# Reading the interface between a minibinder and a glycerol-3-phosphate acyltransferase

The binder covers a surface made largely of loops, running from the target's N-terminal tail, past a glycine-containing turn, to a hydrophobic patch bordered by polar side chains. The target is an alphaproteobacterial protein annotated as a glycerol-3-phosphate acyltransferase, and the binder is a 90-residue miniprotein. Every structure here, and every gain, loss or neutral result, is a computational estimate rather than a measurement.

Target sequence: MSYMLSEEISNQIETLELDPDRPLVISDADEVLLQFMRQFEIYLDRNDMWIDLSSFRLQGNIKYKGSDEAVDMTNRNIIDDFFAAETLNFSPVEGAAEALNALSKEAQVIILTNLPLAQKSERQINLSKHGMDYPVIVGSGLKGPAVKSLGEKINAPLFFLDDIPHNINSVAEYVPTSGRIHMIADPRLSKLIGAAEGASARIDQWQEAQAWILDKLTG

Starting binder: MFILKDISVEVDVKNPEELEKFLREKGFDKEDFTPDEIKEIYDTIEALKEDPLAEGNSFRFSKELPEKGEIIELKYDRDKNKLYIYRRKL

A model of the two together, with the target as the first chain:
Amino acid sequence: MSYMLSEEISNQIETLELDPDRPLVISDADEVLLQFMRQFEIYLDRNDMWIDLSSFRLQGNIKYKGSDEAVDMTNRNIIDDFFAAETLNFSPVEGAAEALNALSKEAQVIILTNLPLAQKSERQINLSKHGMDYPVIVGSGLKGPAVKSLGEKINAPLFFLDDIPHNINSVAEYVPTSGRIHMIADPRLSKLIGAAEGASARIDQWQEAQAWILDKLTG
Amino acid sequence: MFILKDISVEVDVKNPEELEKFLREKGFDKEDFTPDEIKEIYDTIEALKEDPLAEGNSFRFSKELPEKGEIIELKYDRDKNKLYIYRRKL
Repeated sequence: MSYMLSEEISNQIETLELDPDRPLVISDADEVLLQFMRQFEIYLDRNDMWIDLSSFRLQGNIKYKGSDEAVDMTNRNIIDDFFAAETLNFSPVEGAAEALNALSKEAQVIILTNLPLAQKSERQINLSKHGMDYPVIVGSGLKGPAVKSLGEKINAPLFFLDDIPHNINSVAEYVPTSGRIHMIADPRLSKLIGAAEGASARIDQWQEAQAWILDKLTG
Repeated sequence: MFILKDISVEVDVKNPEELEKFLREKGFDKEDFTPDEIKEIYDTIEALKEDPLAEGNSFRFSKELPEKGEIIELKYDRDKNKLYIYRRKL
């Protein structure tokens, strides 16, 4: 199948030196390795806003303090401004660094994160500070094509973790042989949606995800 | 770096075929965007419109066209519902 791959992502992938005989674990960052929503709430609070976590979406849920009135997103760059201000400040998800360190003994670890390109270096610094010093690929949009391109560099099992259902489903379409874990670290968000249709498993805790992956590698 | 052509448009298309027709009318041929690429762009826009948490609010894509000596850069901004396309020399 022909697939779309941005030169931005292709250029980052071309610089990677992957061992074709070792398994590959590709992990999202936001709400998988890093506490996106917690940092976003802190940022919004400092800017006289808050977010209503009643549904798995942003539109209509970001509101002014002291009000139930939603912020008009059309003339604002809230998400881009958030990443510009806070990418260095994210806290890690419990158990993530330990799990990736354990998995890195049996597999190659790549972090694939949708983030403005301008913040790539800050994301690398933040992850490294928390003991997750692995290659970072920055992109946008659906992740299936990028994961397929990475998978073409190896002849070993491939695993993918992400919190966004459309990314899990995209990877299921492009790399149906991959092991796909739908993971949502924040329990307030996790309870809002069920497993993505294309998920191999829905696992929200890193200790369990690590065990699932290692079982597939040995079994 | 020179921008040879740009467009900025609100996206009001119902399917990939309407998006293709629009892009062809704006002067982007099948080498610029293949039908498969247009379907993926459409699907990505629709996925972003579902407004998932913990993601950026834009999609960006770039493609080198070596036989034309050009690069095409595309960005979709969900909050504005706008598609931005730039064509420039390599």

Each step makes substitutions in the parent sequence, meaning the best design so far, and is compared with it.

## 1. Glu40 to Arg and Asp79 to Thr

Carrying Glu40 to Arg and Asp79 to Thr, the modelled complex appears far less stable than the parent's. Binder Glu40, in helix 2, lies against target Met4 and hydrogen-bonds to Tyr174, while loop residue Asp79 touches target Met73. Arginine reverses the charge and cannot accept that hydrogen bond, which may matter, but the variant has no reliable placement to examine.

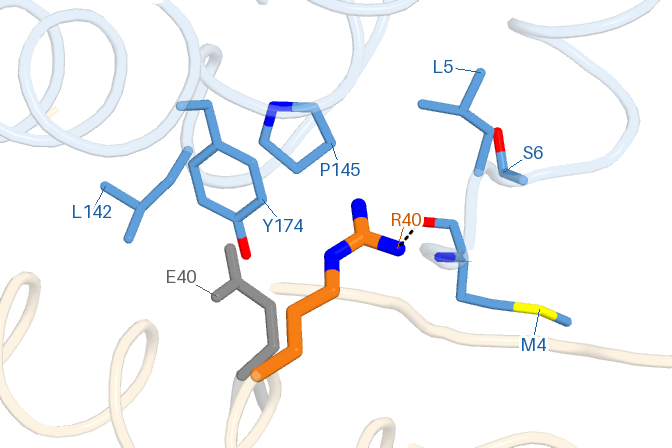
Glu40 to Arg near target Met4, Pro145 and Tyr174, with the old side chain gray, the new one orange and target residues blue. Only one of the repeated predictions is pictured each time, with dashes for its possible hydrogen bonds; only those that persist from model to model count as bonds in the text.

## 2. Ile41 to Leu and Leu53 to Met

Ile41 to Leu with Leu53 to Met is predicted to reduce affinity sharply. Binder Ile41 meets target Met4, and loop residue Leu53 nestles among target Met37, Phe56, Arg57, Leu58 and Leu189. Both replacements stay hydrophobic, yet the binding arrangement becomes uncertain, suggesting that shape matters at one or both sites.

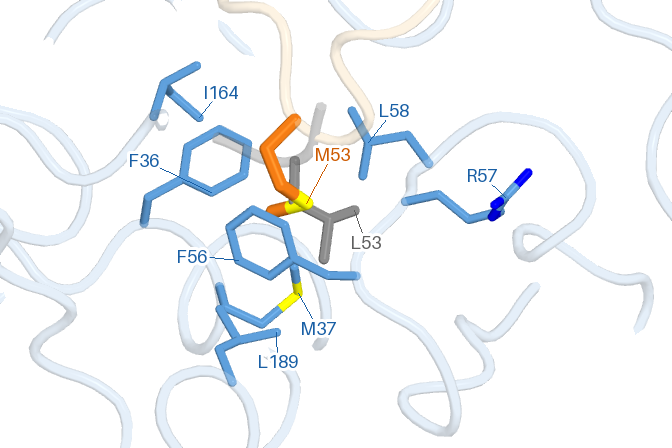
Leu53 to Met among target Met37, Phe56, Leu58 and Leu189.

## 3. Leu53 to Trp and Lys80 to Phe

With Leu53 to Trp and Lys80 to Phe, predicted binding gets much worse. Binder Lys80 only grazes the target around Thr74, whereas Leu53 sits within the hydrophobic patch. An indole ring may be too large there, though without a dependable model of the complex this remains a guess.

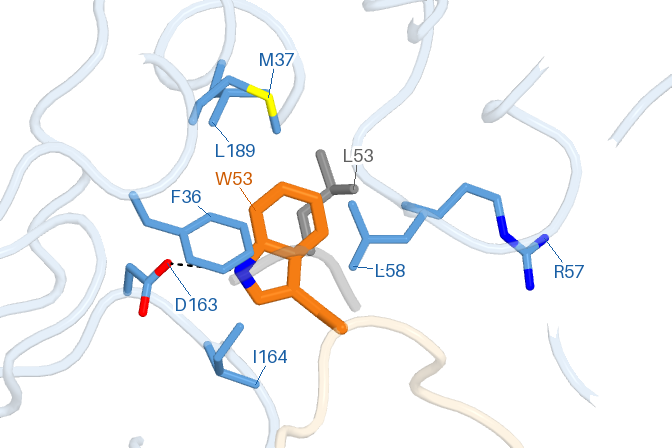
Leu53 to Trp beside target Phe36, Met37, Leu58 and Leu189.

## 4. Asp36 to Pro and Ala47 to Tyr

Asp36 to Pro and Ala47 to Tyr give a complex that appears far less stable, with no trustworthy orientation. Both lie in binder helix 2, where Asp36 brushes target Ser2 and Ala47 rests against His166. Proline restricts the backbone, and tyrosine may need more room than that close approach allows.

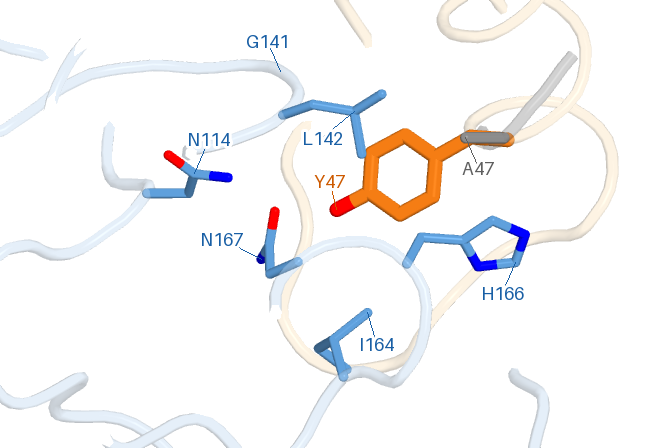
Ala47 to Tyr near target Leu142, Ile164 and His166.

## 5. Glu50 to Phe and Arg60 to Tyr

Glu50 to Phe with Arg60 to Tyr is a strongly affinity-reducing change in the model. Binder Glu50 hydrogen-bonds to target His166, but the binder shifts and Phe50 lies against Arg57 and Gln59 instead. In strand 2, Arg60 makes a salt bridge with target Glu8 and hydrogen bonds to the backbone of Leu115 and Gly139; Tyr60 keeps only a backbone hydrogen bond to Ser140. Binder Asp51 also loses its salt bridge to target Arg57. The new contacts seem a poor trade for these polar ones.

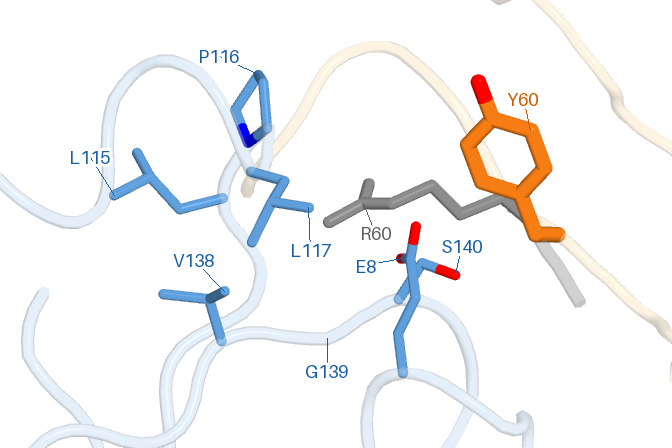
Arg60 to Tyr near target Glu8, Leu115, Gly139 and Ser140.

## 6. Thr44 to Tyr and Glu50 to Tyr

For Thr44 to Tyr and Glu50 to Tyr, computed binding gets much worse, and the binder's position is unresolved. Binder Thr44 fits against target Gly141 and Leu142. Glycine lets a helix approach closely, so a ring here could push the partners apart, while Tyr50 removes the carboxylate facing target His166.

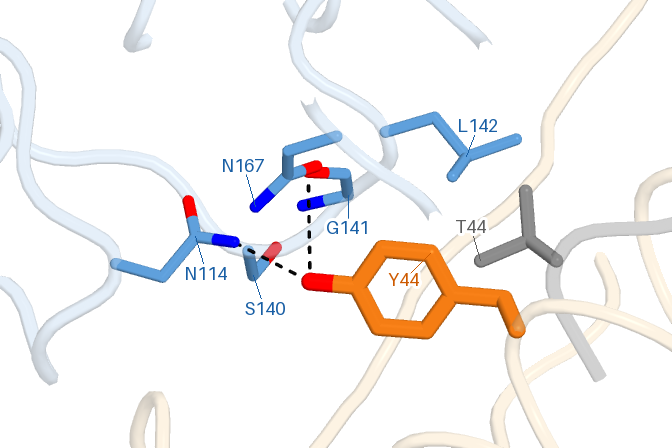
Thr44 to Tyr beside target Ser140, Gly141 and Leu142.

## 7. Glu40 to Ile and Glu50 to Tyr

Carrying Glu40 to Ile and Glu50 to Tyr, the predicted complex appears far less stable. The binder's glutamates hydrogen-bond to target Tyr174 and His166, respectively. Isoleucine might suit nearby target Met4, but its side chain cannot hydrogen-bond. No convincing arrangement emerges to separate the two effects.

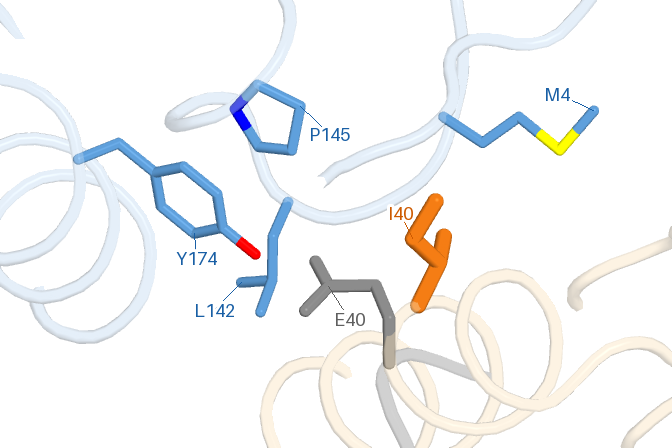
Glu40 to Ile near target Met4, Leu142, Pro145 and Tyr174.

## 8. Glu50 to Tyr and Glu55 to Tyr

Glu50 to Tyr with Glu55 to Tyr is expected to reduce affinity greatly. Binder loop residue Glu55 hydrogen-bonds to target Asn114 and touches Ile164, but sits near the like-charged Asp162. Any relief from removing that repulsion is apparently outweighed, as the binder finds no reliable position. Tyr50 recurs in these losses but is never tested alone.

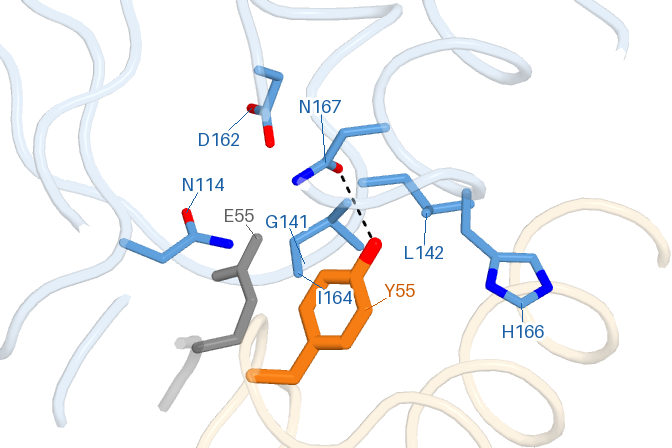
Glu55 to Tyr near target Asn114, Asp162 and Ile164.

## 9. Asp36 to Tyr and Glu64 to Ile

When it comes to Asp36 to Tyr and Glu64 to Ile, modelled binding gets much worse. Binder Glu64, in strand 2, sits beside target Glu7, so removing its charge looks reasonable. However, the binder docks differently: Ile64 meets target Phe56 and Leu58, and Tyr36 makes no lasting contact. The result therefore says little about the local repulsion.

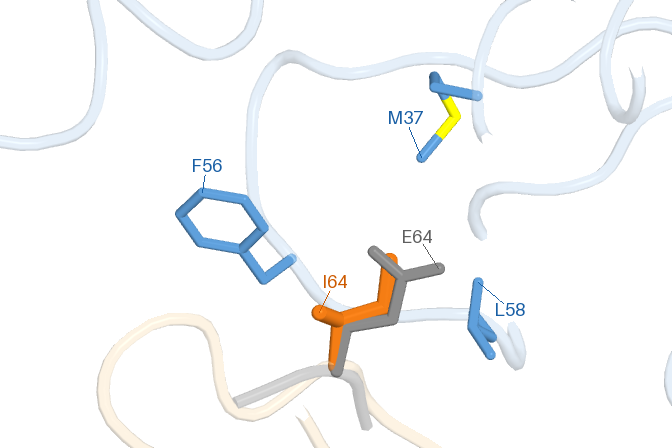
Glu64 to Ile near target Met37, Phe56 and Leu58, with the old binder laid onto the new pose.

## 10. Glu50 to Gln and Glu55 to Lys

With Glu50 to Gln and Glu55 to Lys, the computed complex appears far less stable. Glutamine could in principle still hydrogen-bond to target His166, and lysine could complement target Asp162. Yet the binder cannot be placed with confidence, so simple charge matching does not explain the result.

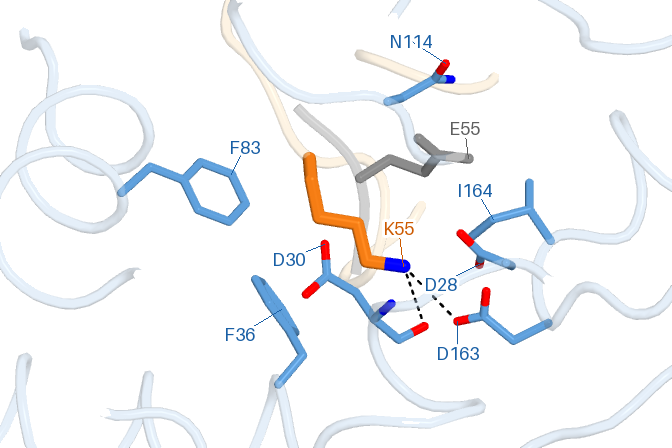
Glu55 to Lys near target Asp28, Asp30, Asn114 and Asp163.

## 11. Asp36 to Glu and Leu53 to Ile

Asp36 to Glu with Leu53 to Ile is predicted to enhance affinity. Binder Glu36 still only skims target Ser2, and Ile53 keeps leucine's neighbours: target Met37, Phe56, Arg57, Leu58 and Leu189. Binder Ser62 even loses a hydrogen bond to target Ser6, so the contacts do not account for the gain. Isoleucine's branching may fit the patch better, or glutamate may favor the helix. Both substitutions enter the parent sequence.

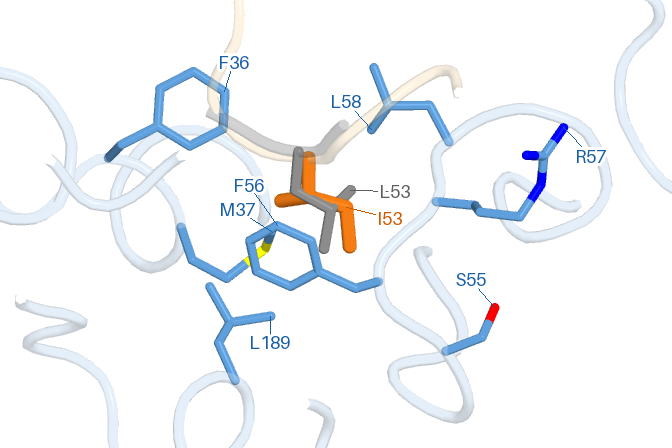
Leu53 to Ile among target Met37, Phe56, Arg57, Leu58 and Leu189.

## 12. Asp51 to Gly and Phe61 to Tyr

With Asp51 to Gly and Phe61 to Tyr, predicted binding gets much worse. Binder Asp51 hydrogen-bonds to the backbone of target Leu58 and Gln59. Glycine keeps only the main-chain link to Leu58 and may loosen the loop leading to Ile53. In strand 2, Tyr61 retains contact with target Met4 but not Ser6, and binder Glu37 also loses Met4.

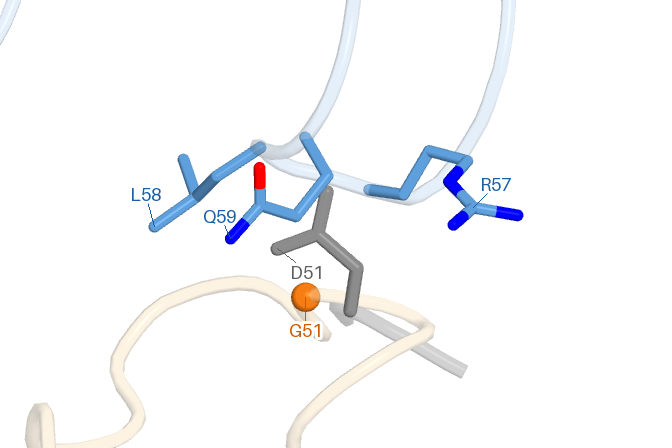
Asp51 to Gly beside target Arg57, Leu58 and Gln59.

## 13. Glu40 to Gln and Phe61 to Tyr

Carrying Glu40 to Gln and Phe61 to Tyr, the modelled complex appears more stable than the parent's. Binder Gln40 gives up the hydrogen bond to target Tyr174, but bonds to the backbone of Met4 and lies against Tyr3, Met4 and Pro145. Unlike a carboxylate, its amide can donate as well as accept hydrogen bonds. Tyr61 touches target Met4 and Leu5, while binder Phe33 gains Met4 and Glu37 hydrogen-bonds to Ser2.

The pair seems to hold the target's tail more fully, and both are carried forward. Since Tyr61 is tolerated here, Gly51 is the likelier cause of the loss in step 12.

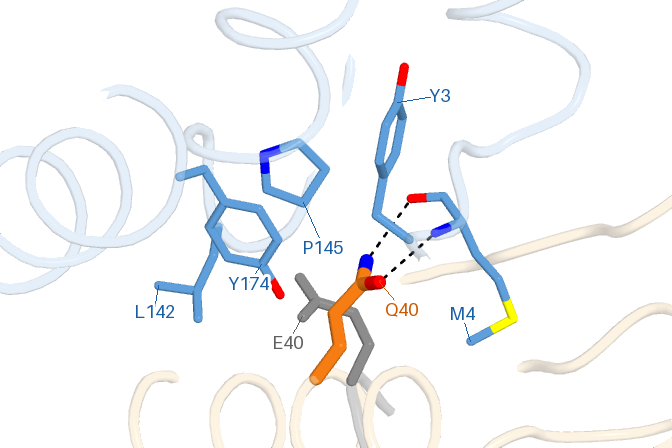
Glu40 to Gln near target Tyr3, Met4, Pro145 and Tyr174.

## 14. Gln40 to Leu and Glu55 to Met

Gln40 to Leu with Glu55 to Met lowers predicted affinity greatly. Binder Leu40 still touches target Met4 and Pro145, but loses Tyr3 and the hydrogen bond to the tail. Binder Phe33 and Glu37 release target Met4 and Ser2, respectively. Met55 gains contact with target Gly141, Leu142 and Ile164, but now bonds to Asn114 through its backbone. The added hydrophobic contact apparently does not compensate.

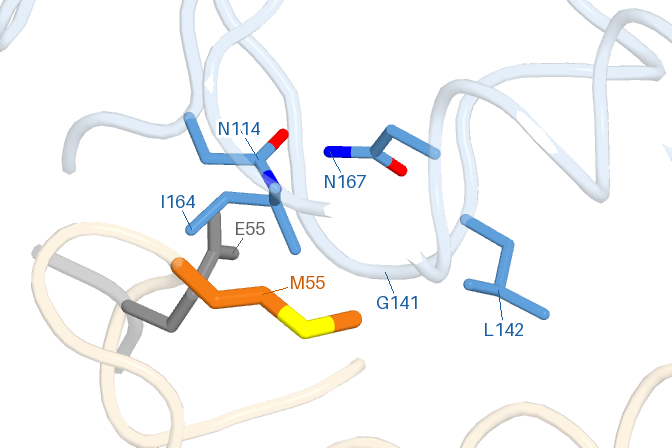
Glu55 to Met near target Asn114, Gly141, Leu142 and Ile164.

## 15. Pro52 to Tyr and Lys63 to Ile

For Pro52 to Tyr and Lys63 to Ile, computed binding gets much worse. Binder Pro52 touches target Ile164, and tyrosine additionally reaches Phe56, Pro165 and His166. Ile63, like the lysine, meets target Met4. However, the Phe33 and Glu37 contacts lost in step 14 disappear again. Removing proline's rigidity may alter the loop and, with it, how the binder sits.

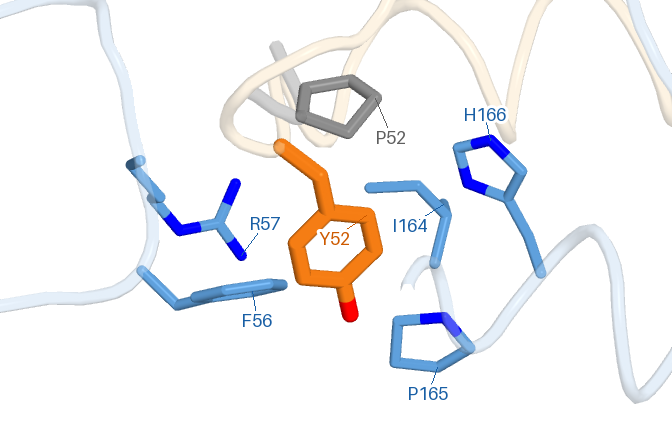
Pro52 to Tyr among target Phe56, Ile164, Pro165 and His166.

## 16. Glu37 to Asp and Asp79 to Asn

With Glu37 to Asp and Asp79 to Asn, the predicted complex appears about as stable as the parent's. In helix 2, the shorter Asp37 keeps target Met4 but loses Tyr3 and the hydrogen bond to Ser2, while Asn79 remains at the fringe near target Met73. The Ser2 bond thus seems dispensable, and is unlikely by itself to explain steps 14 and 15. The parent sequence is retained.

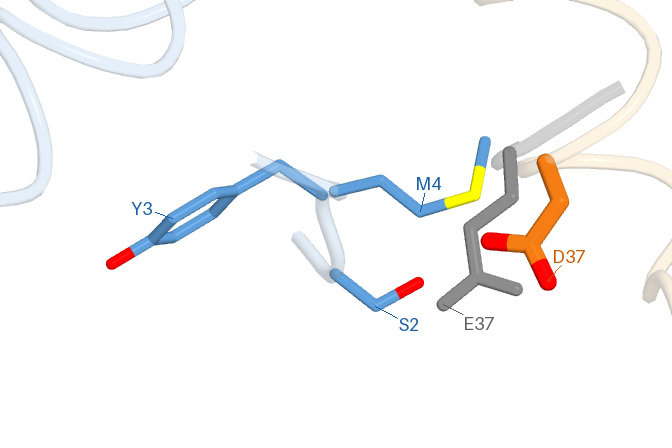
Glu37 to Asp beside target Ser2, Tyr3 and Met4.

## 17. Gln40 to Leu and Pro52 to Tyr

Gln40 to Leu with Pro52 to Tyr is expected to reduce affinity substantially. Binder Leu40 again lacks the hydrogen bond to target Met4, and Tyr52 again spreads over target Phe56, Ile164, Pro165 and His166. Binder Phe33 and Glu37 lose the same tail contacts. Each substitution has now fared poorly with two different partners, which casts suspicion on both without isolating either.

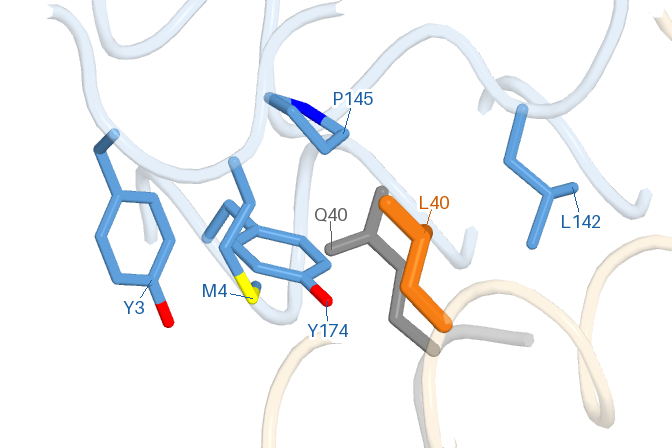
Gln40 to Leu near target Tyr3, Met4 and Pro145.

## The resulting design

The best design comes from step 13 and carries Asp36 to Glu, Glu40 to Gln, Leu53 to Ile and Phe61 to Tyr. It is predicted to bind far better than the start, with a confidently modelled interface.

Final binder: MFILKDISVEVDVKNPEELEKFLREKGFDKEDFTPEEIKQIYDTIEALKEDPIAEGNSFRYSKELPEKGEIIELKYDRDKNKLYIYRRKL

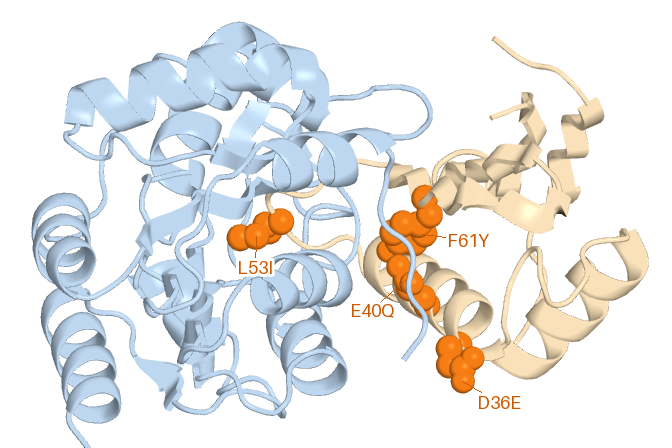
The final complex, with the target pale blue, the binder pale orange and side chains that differ from the start as orange spheres.

## What this target wants from a binder

At the target's N-terminal tail, the predictions favor surrounding Met4 with binder Phe33, Ile41 and Tyr61, while a neutral amide at position 40 and Ser62 hydrogen-bond to the tail's backbone. Position 37 accepts either acidic residue. Along helix 2, the favored designs keep the small Thr44 and Ala47 against target Gly141, Leu142 and His166.

In the binder's loop, they favor a branched aliphatic residue at 53, isoleucine in the best design, for the patch around target Met37, Phe56 and Leu58. They retain Asp51 for the backbone of target Leu58 and Gln59, Pro52 against Ile164, and Glu55 for Asn114, with Glu50 and Arg60 also unchanged.

The predictions discourage large rings at 44, 47, 50, 52 and 53, glycine at 51, and trading the polar side chains at 40, 55 or 60 for hydrophobic or aromatic ones. Because substitutions always come in pairs, these preferences are inferences, but together they favor modest changes in shape and hydrogen bonding over added bulk.